# Side-chain replacements in a minibinder against a cyanobacterial PAS domain protein

The starting design was a helical minibinder of 93 residues that lay with its third helix across a PAS domain S-box protein from Cyanophyceae. The target sequence may represent a single domain of that protein. Nothing was measured in the laboratory: every structure and every effect was a computational prediction.

Target sequence: MKTIEQLKQETQVPVIVVDEQGFITYINQCFQETYLWDTELIGKTLLDVIPTSFHDAHNLGFSRFSMTEKSNILDHPINAKVITKDGRAVWSEHWLIAEQLEGTWWFGATLRPLDL

Starting design: SLREKKIKVYKELYKVMEEAVEEAKKNGNTKEAIKEKLEEMKEKLSKILNESGVFKDKETRMEIISLFSFNYYLALDFPVDEEDLIELLVKRA

Modelled complex:
Amino acid sequence: MKTIEQLKQETQVPVIVVDEQGFITYINQCFQETYLWDTELIGKTLLDVIPTSFHDAHNLGFSRFSMTEKSNILDHPINAKVITKDGRAVWSEHWLIAEQLEGTWWFGATLRPLDL
Amino acid sequence: SLREKKIKVYKELYKVMEEAVEEAKKNGNTKEAIKEKLEEMKEKLSKILNESGVFKDKETRMEIISLFSFNYYLALDFPVDEEDLIELLVKRA
């Protein structure tokens, strides 16, 4: 899975896409059902689904990518919590990709809930 | 104090992360080396956290390991300051 368009075709695994400013532009039905969000997330910041304790680290990683256009976190699984609409924190395996389209960066992930 | 004990543990964890970053770079900074050293780091962090007796809640230990895993990836690209990371961990606690 290498492009945002390929990611948006996924229906069996939760998917989220954000723009280069960190605003959510896409969630699939599986994401909505798994984490109890609906399309109200579109246009909101990704920070709304990340635990507060990870906000600084996430923002640092995002800023460093904007400066360097490199990140070793891409294309690796990483376990982190996703915040549901009803406030639960769900351990999930993240697989992140980034794609540059017409000079603009887009970031996408598959998310897989873990039984921990 | 408990706070001082936690900080001592965080500093030990940071040294393990720093070593893992250096080992990944020494082994070619390849995708395979990065993954291998990450998993070795996570096992070392888990052992230290368990044996310290300071973080008795399993969920807390997993959160700490997750934060260090994320910062390991950042540190591969640009050094992560020890004091900044410890402050984040203390604020978390």
């Amino acid at each position: 899975m290498k492009t945002i368009e390929q990611l948006k075709q996924e229906t069996q695994v939760p998917v989220i896409v954000v723009d280069e400013q960190g605003f959510i532009t896409y969630i699939n039905q599986c994401f909505q059902e798994t984490y109890l969000w609906d399309t109200e997330l579109i246009g909101k910041t990704l920070l709304d689904v990340i635990p507060t304790s990870f906000h600084d680290a996430h923002n640092l990683g995002f800023s460093r990518f904007s400066m360097t256009e490199k990140s070793n976190i891409l294309d690796h699984p990483i376990n982190a919590k996703v915040i549901t609409k009803d406030g639960r924190a769900v351990w999930s395996e993240h697989w992140l990709i980034a794609e540059q389209l017409e000079g603009t960066w887009w970031f996408g992930a598959t998310l897989r809930p873990l039984d921990l | 104090s408990l706070r001082e004990k936690k900080i001592k543990v965080y500093k030990e964890l940071y040294k393990v992360m720093e070593e893992a970053v250096e080992e990944a770079k020494k082994n070619g900074n390849t995708k395979e080396a990065i993954k291998e050293k990450l998993e070795e780091m996570k096992e070392k962090l888990s052992k230290i956290l368990n044996e310290s007796g300071v973080f008795k809640d399993k969920e807390t230990r997993m959160e700490i390991i997750s934060l260090f895993s994320f910062n390991y990836y950042l540190a591969l690209d640009f050094p992560v300051d020890e004091e900044d990371l410890i402050e984040l961990l203390v604020k978390r606690a």

At one end of helix 3, binder E59, M62 and E63 gathered around a strand surface bearing target K81 and W91. In the middle, binder F70 and Y73 rested against target I73 and I78, while the far end and the following loop met target N72 and R64. Helices 2 and 4 touched the edges of the site.

## 1. Mutant L88N

Binder L88, in helix 4, only grazed target S53, D56 and A57. Its replacement by asparagine was predicted to improve binding, and the mutant became the running best. N88 formed a hydrogen bond to the backbone of target S53, and binder L74 gained contact with target A57. A compact polar group probably suited this edge better than a loosely seated hydrocarbon.

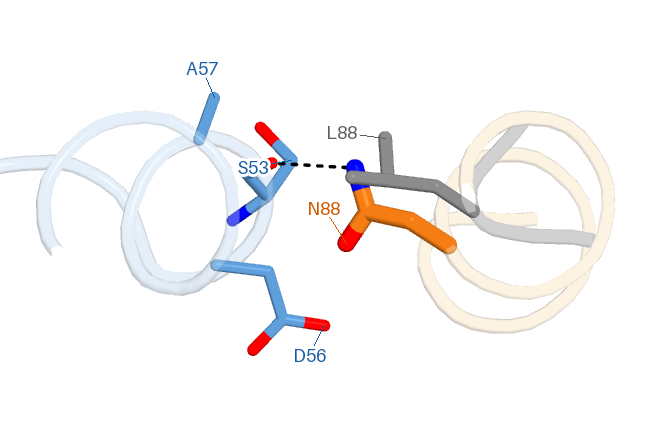
L88N beside target S53, D56 and A57, with the old side chain in gray, the new one in orange and target residues in blue. Only one of the repeated predictions is pictured each time, with dashes for its possible hydrogen bonds; the description keeps to bonds found in a majority of the models.

## 2. Mutant E59K/P79G

Binder E59, in helix 3, made a salt bridge with target K81 and a hydrogen bond to target W91, while the backbone of binder loop residue P79 bonded to target R64. The double replacement was predicted to impair binding severely and was dropped. No reliable bound arrangement emerged. Repulsion between the new lysine and target K81 is plausible, although a loop loosened by glycine could also have contributed.

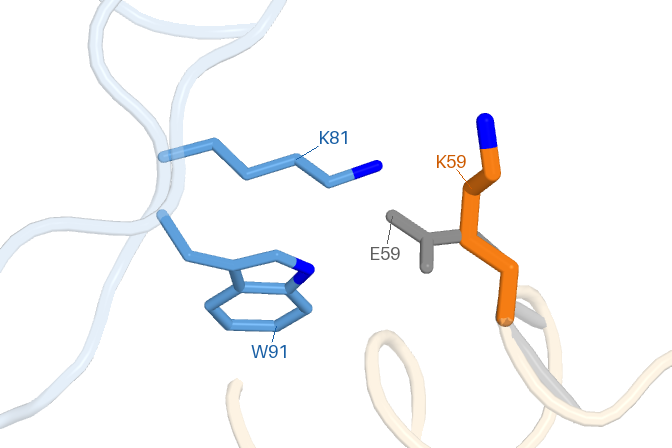
E59K near target K81 and W91, with the mutant superimposed on the earlier design's pose.

## 3. Mutant L74V

Late in helix 3, binder L74 lay against target A57 and L60, and its backbone bonded to target R64. Valine diminished predicted binding, so leucine stayed. V74 retained only the contact with target L60, and binder P79 also lost its bond to target R64. The shorter, β-branched side chain may have seated this end of the helix less well.

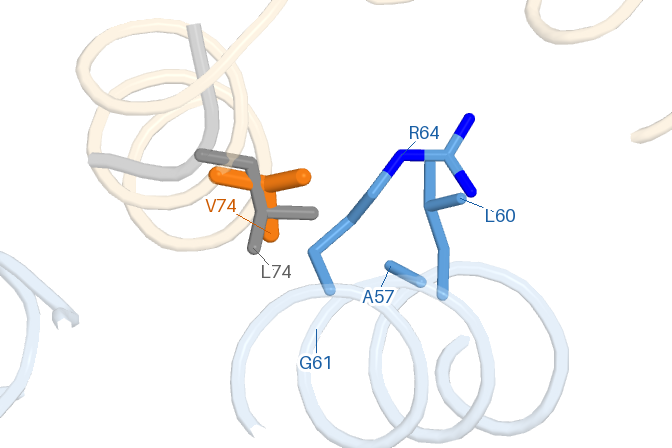
L74V with target A57, L60, G61 and R64.

## 4. Mutant E59L/E63Y

Both helix 3 glutamates touched target K81 and W91, and each formed a salt bridge with the lysine. With leucine and tyrosine in their places, predicted binding was greatly diminished, and the running best stood. The mutant could not be placed on the target with confidence. Removing both acidic partners of target K81 was a likely cause, though the two replacements were not separated.

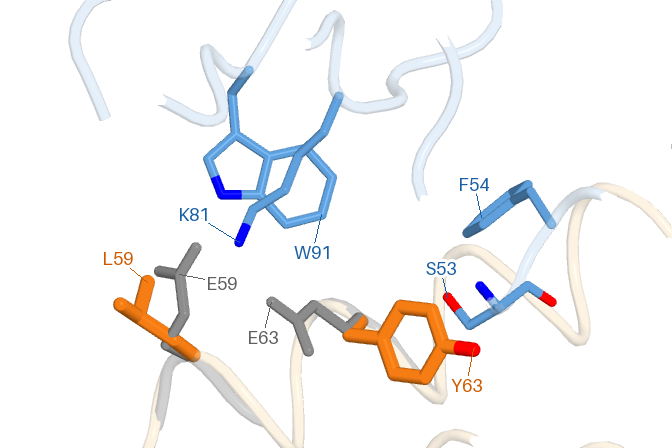
E59L/E63Y overlaid on the earlier design's pose, with target S53, F54, K81 and W91.

## 5. Mutant N88H

Histidine replaced binder N88, the helix 4 residue bonded to the backbone of target S53. This was predicted to impair binding and was not kept. H88 preserved the hydrogen bond and added contact with target D56, so the contacts alone did not explain the result. The ring may have fitted less comfortably than the smaller amide.

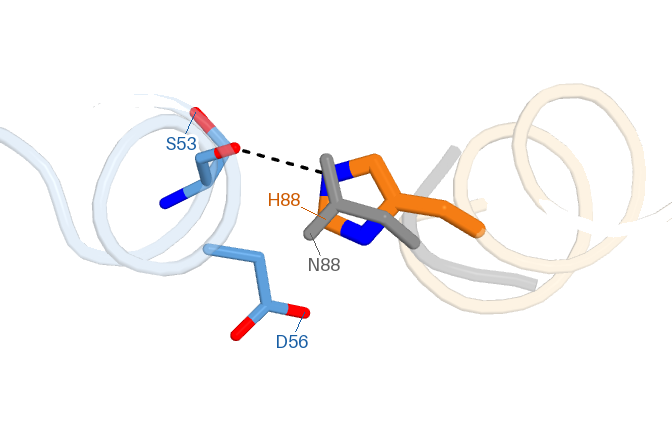
N88H next to target S53 and D56.

## 6. Mutant N29E

Binder N29 sat in a loop and had no persistent contact with the target. Glutamate here was predicted to boost binding and joined L88N in the running best. E29 formed a hydrogen bond to target N72, although binder L74 lost contact with target L60. The longer side chain probably brought an acceptor within reach of the target's loop.

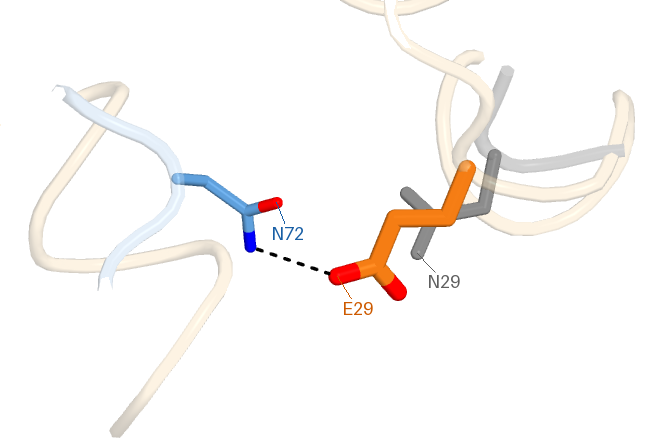
N29E and target N72.

## 7. Mutant N88I

Binder N88, still bonded to the backbone of target S53, was exchanged for isoleucine. The prediction was for impaired binding, and asparagine was retained. I88 touched target D56 but made no hydrogen bond, while binder F70 traded contact with target F54 for target I78. Taken with leucine and histidine, this suggested that position 88 needed both polarity and modest size.

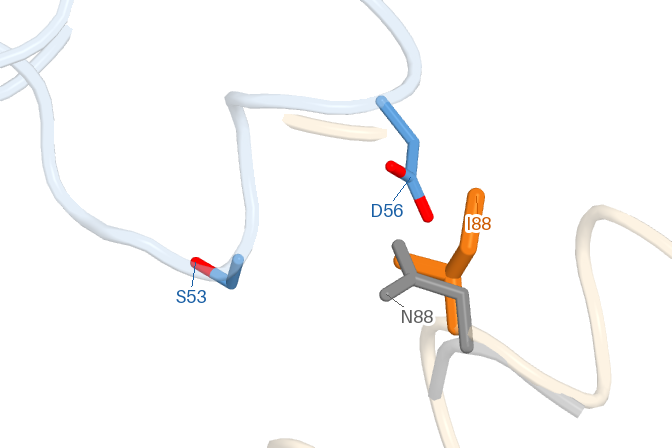
N88I alongside target S53 and D56.

## 8. Mutant S66L/F78I

Binder S66, midway along helix 3, bonded to the backbone of target N79 and touched target W91; binder loop residue F78 leaned on target R64. Together the replacements were predicted to diminish binding sharply, and neither was carried forward. The complex had no dependable pose. Leucine cannot make serine's side-chain hydrogen bond and may have crowded the target strand, but a contribution from F78I could not be excluded.

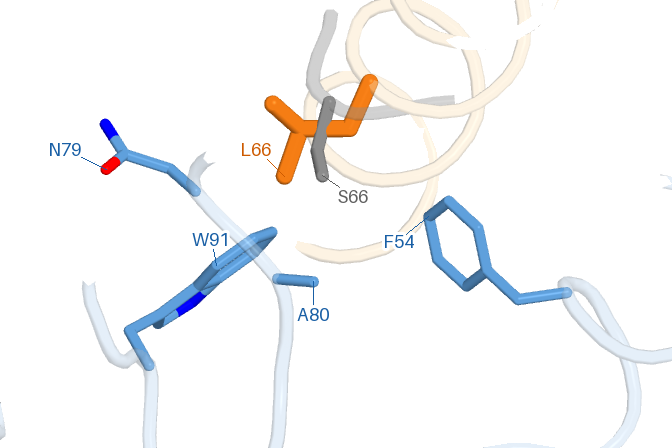
S66L among target F54, N79, A80 and W91.

## 9. Mutant E63D

In helix 3, binder E63 rested on target K81 and W91 and paired with the lysine's charge. Shortening it to aspartate left predicted binding essentially unchanged, and the running best kept glutamate. D63 held the salt bridge without the packing, and binder E59 no longer packed against target W91. Charge appeared to matter more here than length.

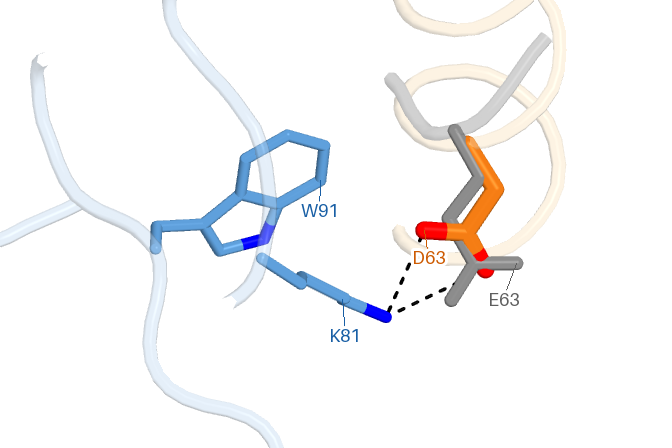
E63D facing target K81 and W91.

## 10. Mutant K31T

From helix 2, binder K31 formed a salt bridge with target D75 and lay against target H76. Threonine was predicted to impair binding and was set aside. T31 still touched target H76, and binder F70 gained contact with target I78, but the salt bridge was gone. A long, positively charged side chain probably served this acidic spot better.

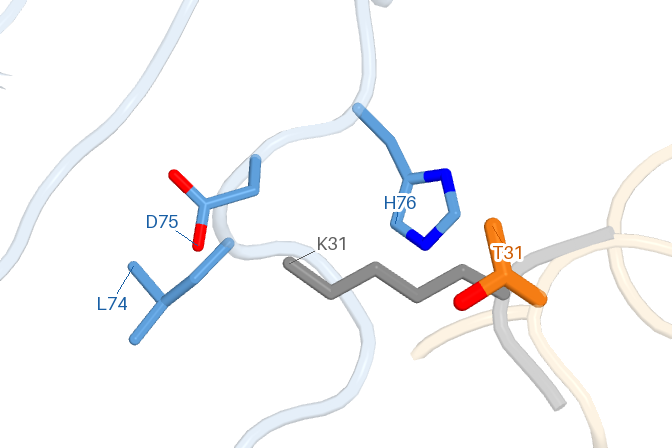
K31T with target L74, D75 and H76.

## 11. Mutant R92E/A93F

At the end of helix 4, binder R92 touched target T52 and S53, whereas the terminal A93 had no lasting partner. The pair of replacements was predicted to boost binding strongly, and both entered the running best.

E92 kept those contacts and added hydrogen bonds to target T52 and the backbone of target S53, and F93 settled against the same serine. Elsewhere, binder E29 gained a salt bridge with target K70, and binder E59 packed against target K81. A carboxylate may suit the exposed donors near the start of a target helix, but neither replacement could be credited alone.

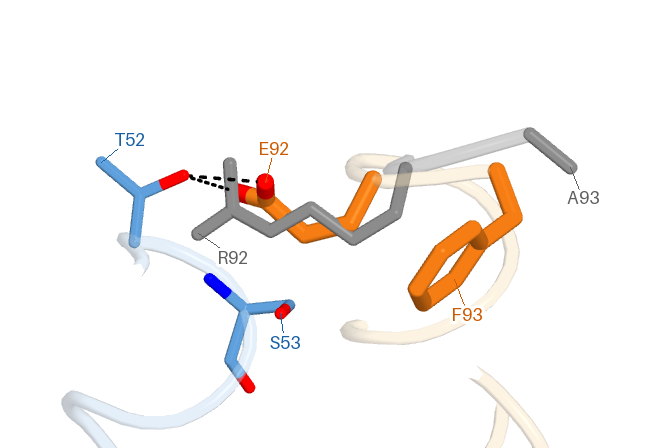
R92E/A93F beside target T52 and S53.

## 12. Mutant S66V

Valine replaced binder S66, which had bonded to the backbone of target N79 and touched target W91. Binding was predicted to diminish, so serine remained. V66 contacted target F54 and W91 but lacked the hydrogen bond.

Binder E29 lost its links to target K70 and N72, and binder K31 left target H76. Meanwhile binder L74 regained target L60, and the backbones of binder L74 and F78 bonded to target R64. The serine hydroxyl probably helped to position helix 3, a reading consistent with S66L/F78I.

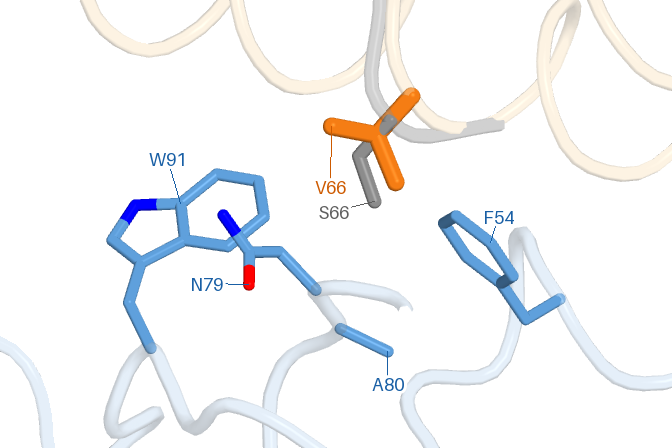
S66V surrounded by target F54, N79, A80 and W91.

## 13. Mutant K35D

Binder K35, in helix 2, did not consistently reach the target. Reversing its charge with aspartate had no appreciable effect on predicted binding, and the replacement was not adopted. D35 did form a hydrogen bond to target H76. At the rim of the site, such a bond may barely repay the loss of bonds to water.

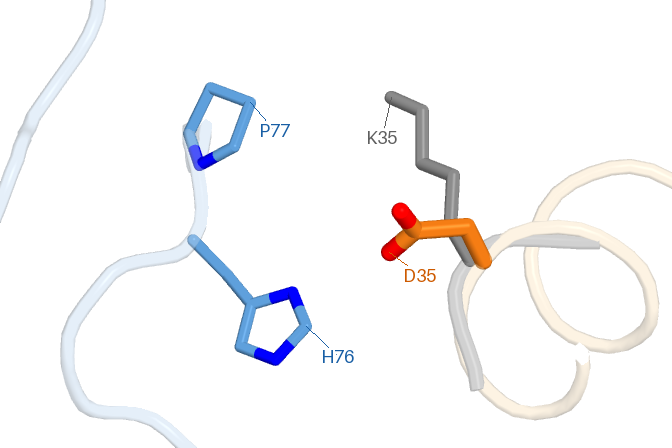
K35D near target H76 and P77.

## 14. Mutant E59D

Binder E59 lay against target K81 and W91, with a salt bridge to the first and a hydrogen bond to the second. The aspartate mutant was predicted to bind about as well, leaving the running best unaltered. D59 kept both polar interactions but lost the packing, and binder E29 lost its salt bridge with target K70. As at position 63, the carboxylate seemed to be the important feature.

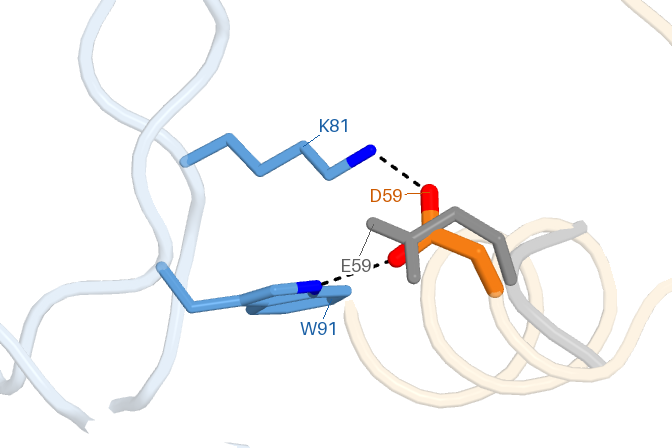
E59D with target K81 and W91.

## 15. Mutant E59W/L74W

Tryptophan was placed toward both ends of helix 3, where binder E59 had engaged target K81 and W91 and binder L74 had touched target A57. Predicted binding was heavily impaired, and the mutant was discarded.

W59 lay on target W91 and L116, without glutamate's polar interactions. W74 bonded to the backbone of target A57 and touched target G61 and I73. Binder E63 gained a bond to target S53, while binder M62 lost target L116. The missing salt bridge, the added bulk or both may have outweighed the new contacts.

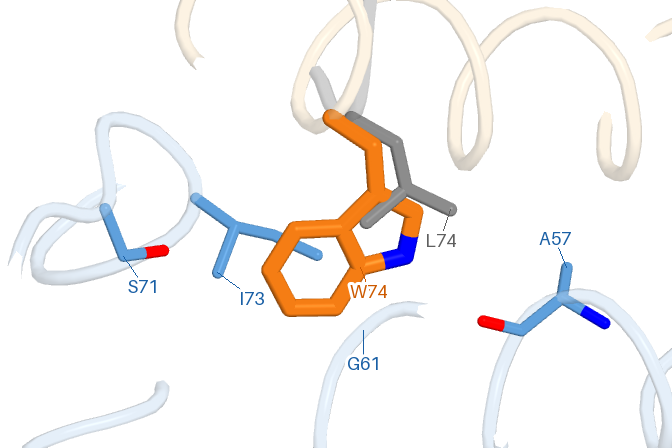
L74W among target A57, G61, S71 and I73.

## 16. Mutant F78G

In the loop after helix 3, binder F78 rested against target L60 and R64. Replacement by glycine was predicted to improve binding, giving a new running best. The backbones of binder G78 and L74 bonded to target R64, binder D77 packed against that arginine, and binder L74 recovered target L60. The salt bridge from binder E29 to target K70 was lost. Removing the ring probably let the binder's main chain approach the arginine more closely.

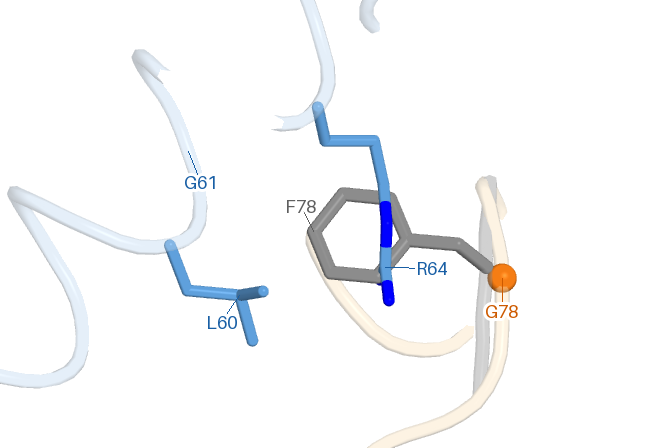
F78G next to target L60, G61 and R64.

## 17. Mutant L67V/P79E

Binder L67, in helix 3, touched target F54, and the backbone of binder loop residue P79 bonded to target R64. This combination was predicted to diminish binding and was not retained. V67 and E79 preserved those contacts, but binder D77 and G78 lost theirs with target R64, and binder E92 lost its bond to the backbone of target S53. Either a shorter hydrophobic side chain or a less rigid loop could have shifted the binder.

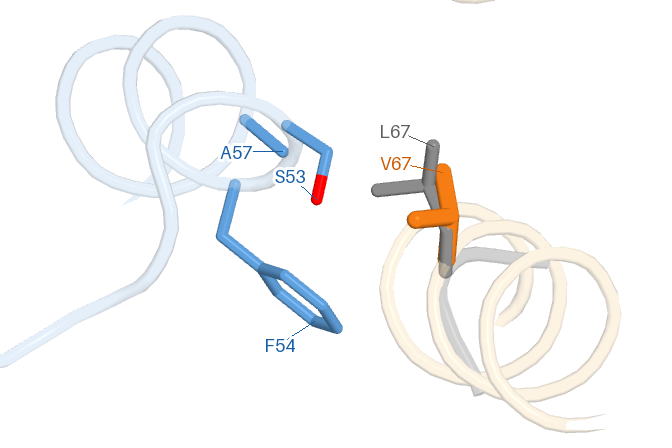
L67V with target S53, F54 and A57.

## The final design and what the target favors

The best design overall was N29E/F78G/L88N/R92E/A93F. It was predicted to bind far better than the starting design, and its interface was modelled with confidence.

Final design: SLREKKIKVYKELYKVMEEAVEEAKKNGETKEAIKEKLEEMKEKLSKILNESGVFKDKETRMEIISLFSFNYYLALDGPVDEEDLIENLVKEF

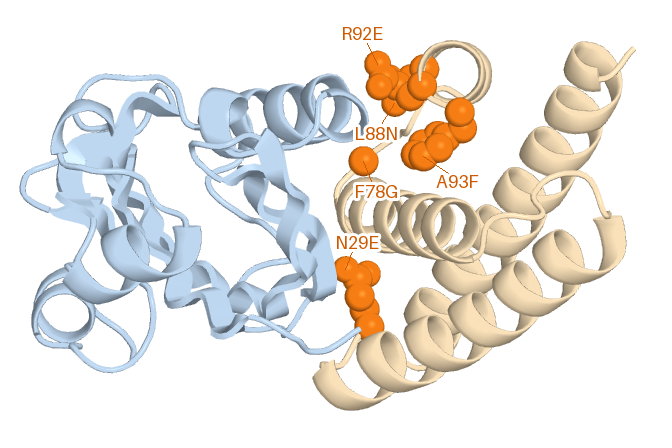
The final complex, with the target in pale blue, the binder in pale orange and side chains that differ from the start as orange spheres.

The predictions favored a central helix with a hydrophobic middle and well-placed polar anchors. Binder L67, F70, Y73 and L74 covered target F54, A57, L60, I73 and I78, although the two aromatic residues were never varied. Acidic side chains at binder positions 59 and 63 suited target K81, with aspartate tolerated at either one. Serine at binder position 66 supplied a bond to the backbone of target N79.

Around this core, the preferred binder residues were glutamate at 29 for target N72, lysine at 31 near target D75 and H76, and glycine at 78 to present backbone to target R64. Asparagine at 88 and the binder pair E92/F93 suited the edge formed by target T52 and S53.

The predictions argued against valine at binder position 66 or 74, threonine at 31, and hydrophobic or bulkier residues at 88. Every mutant lacking an acid at 59 was predicted to bind far worse, though each also carried a second replacement.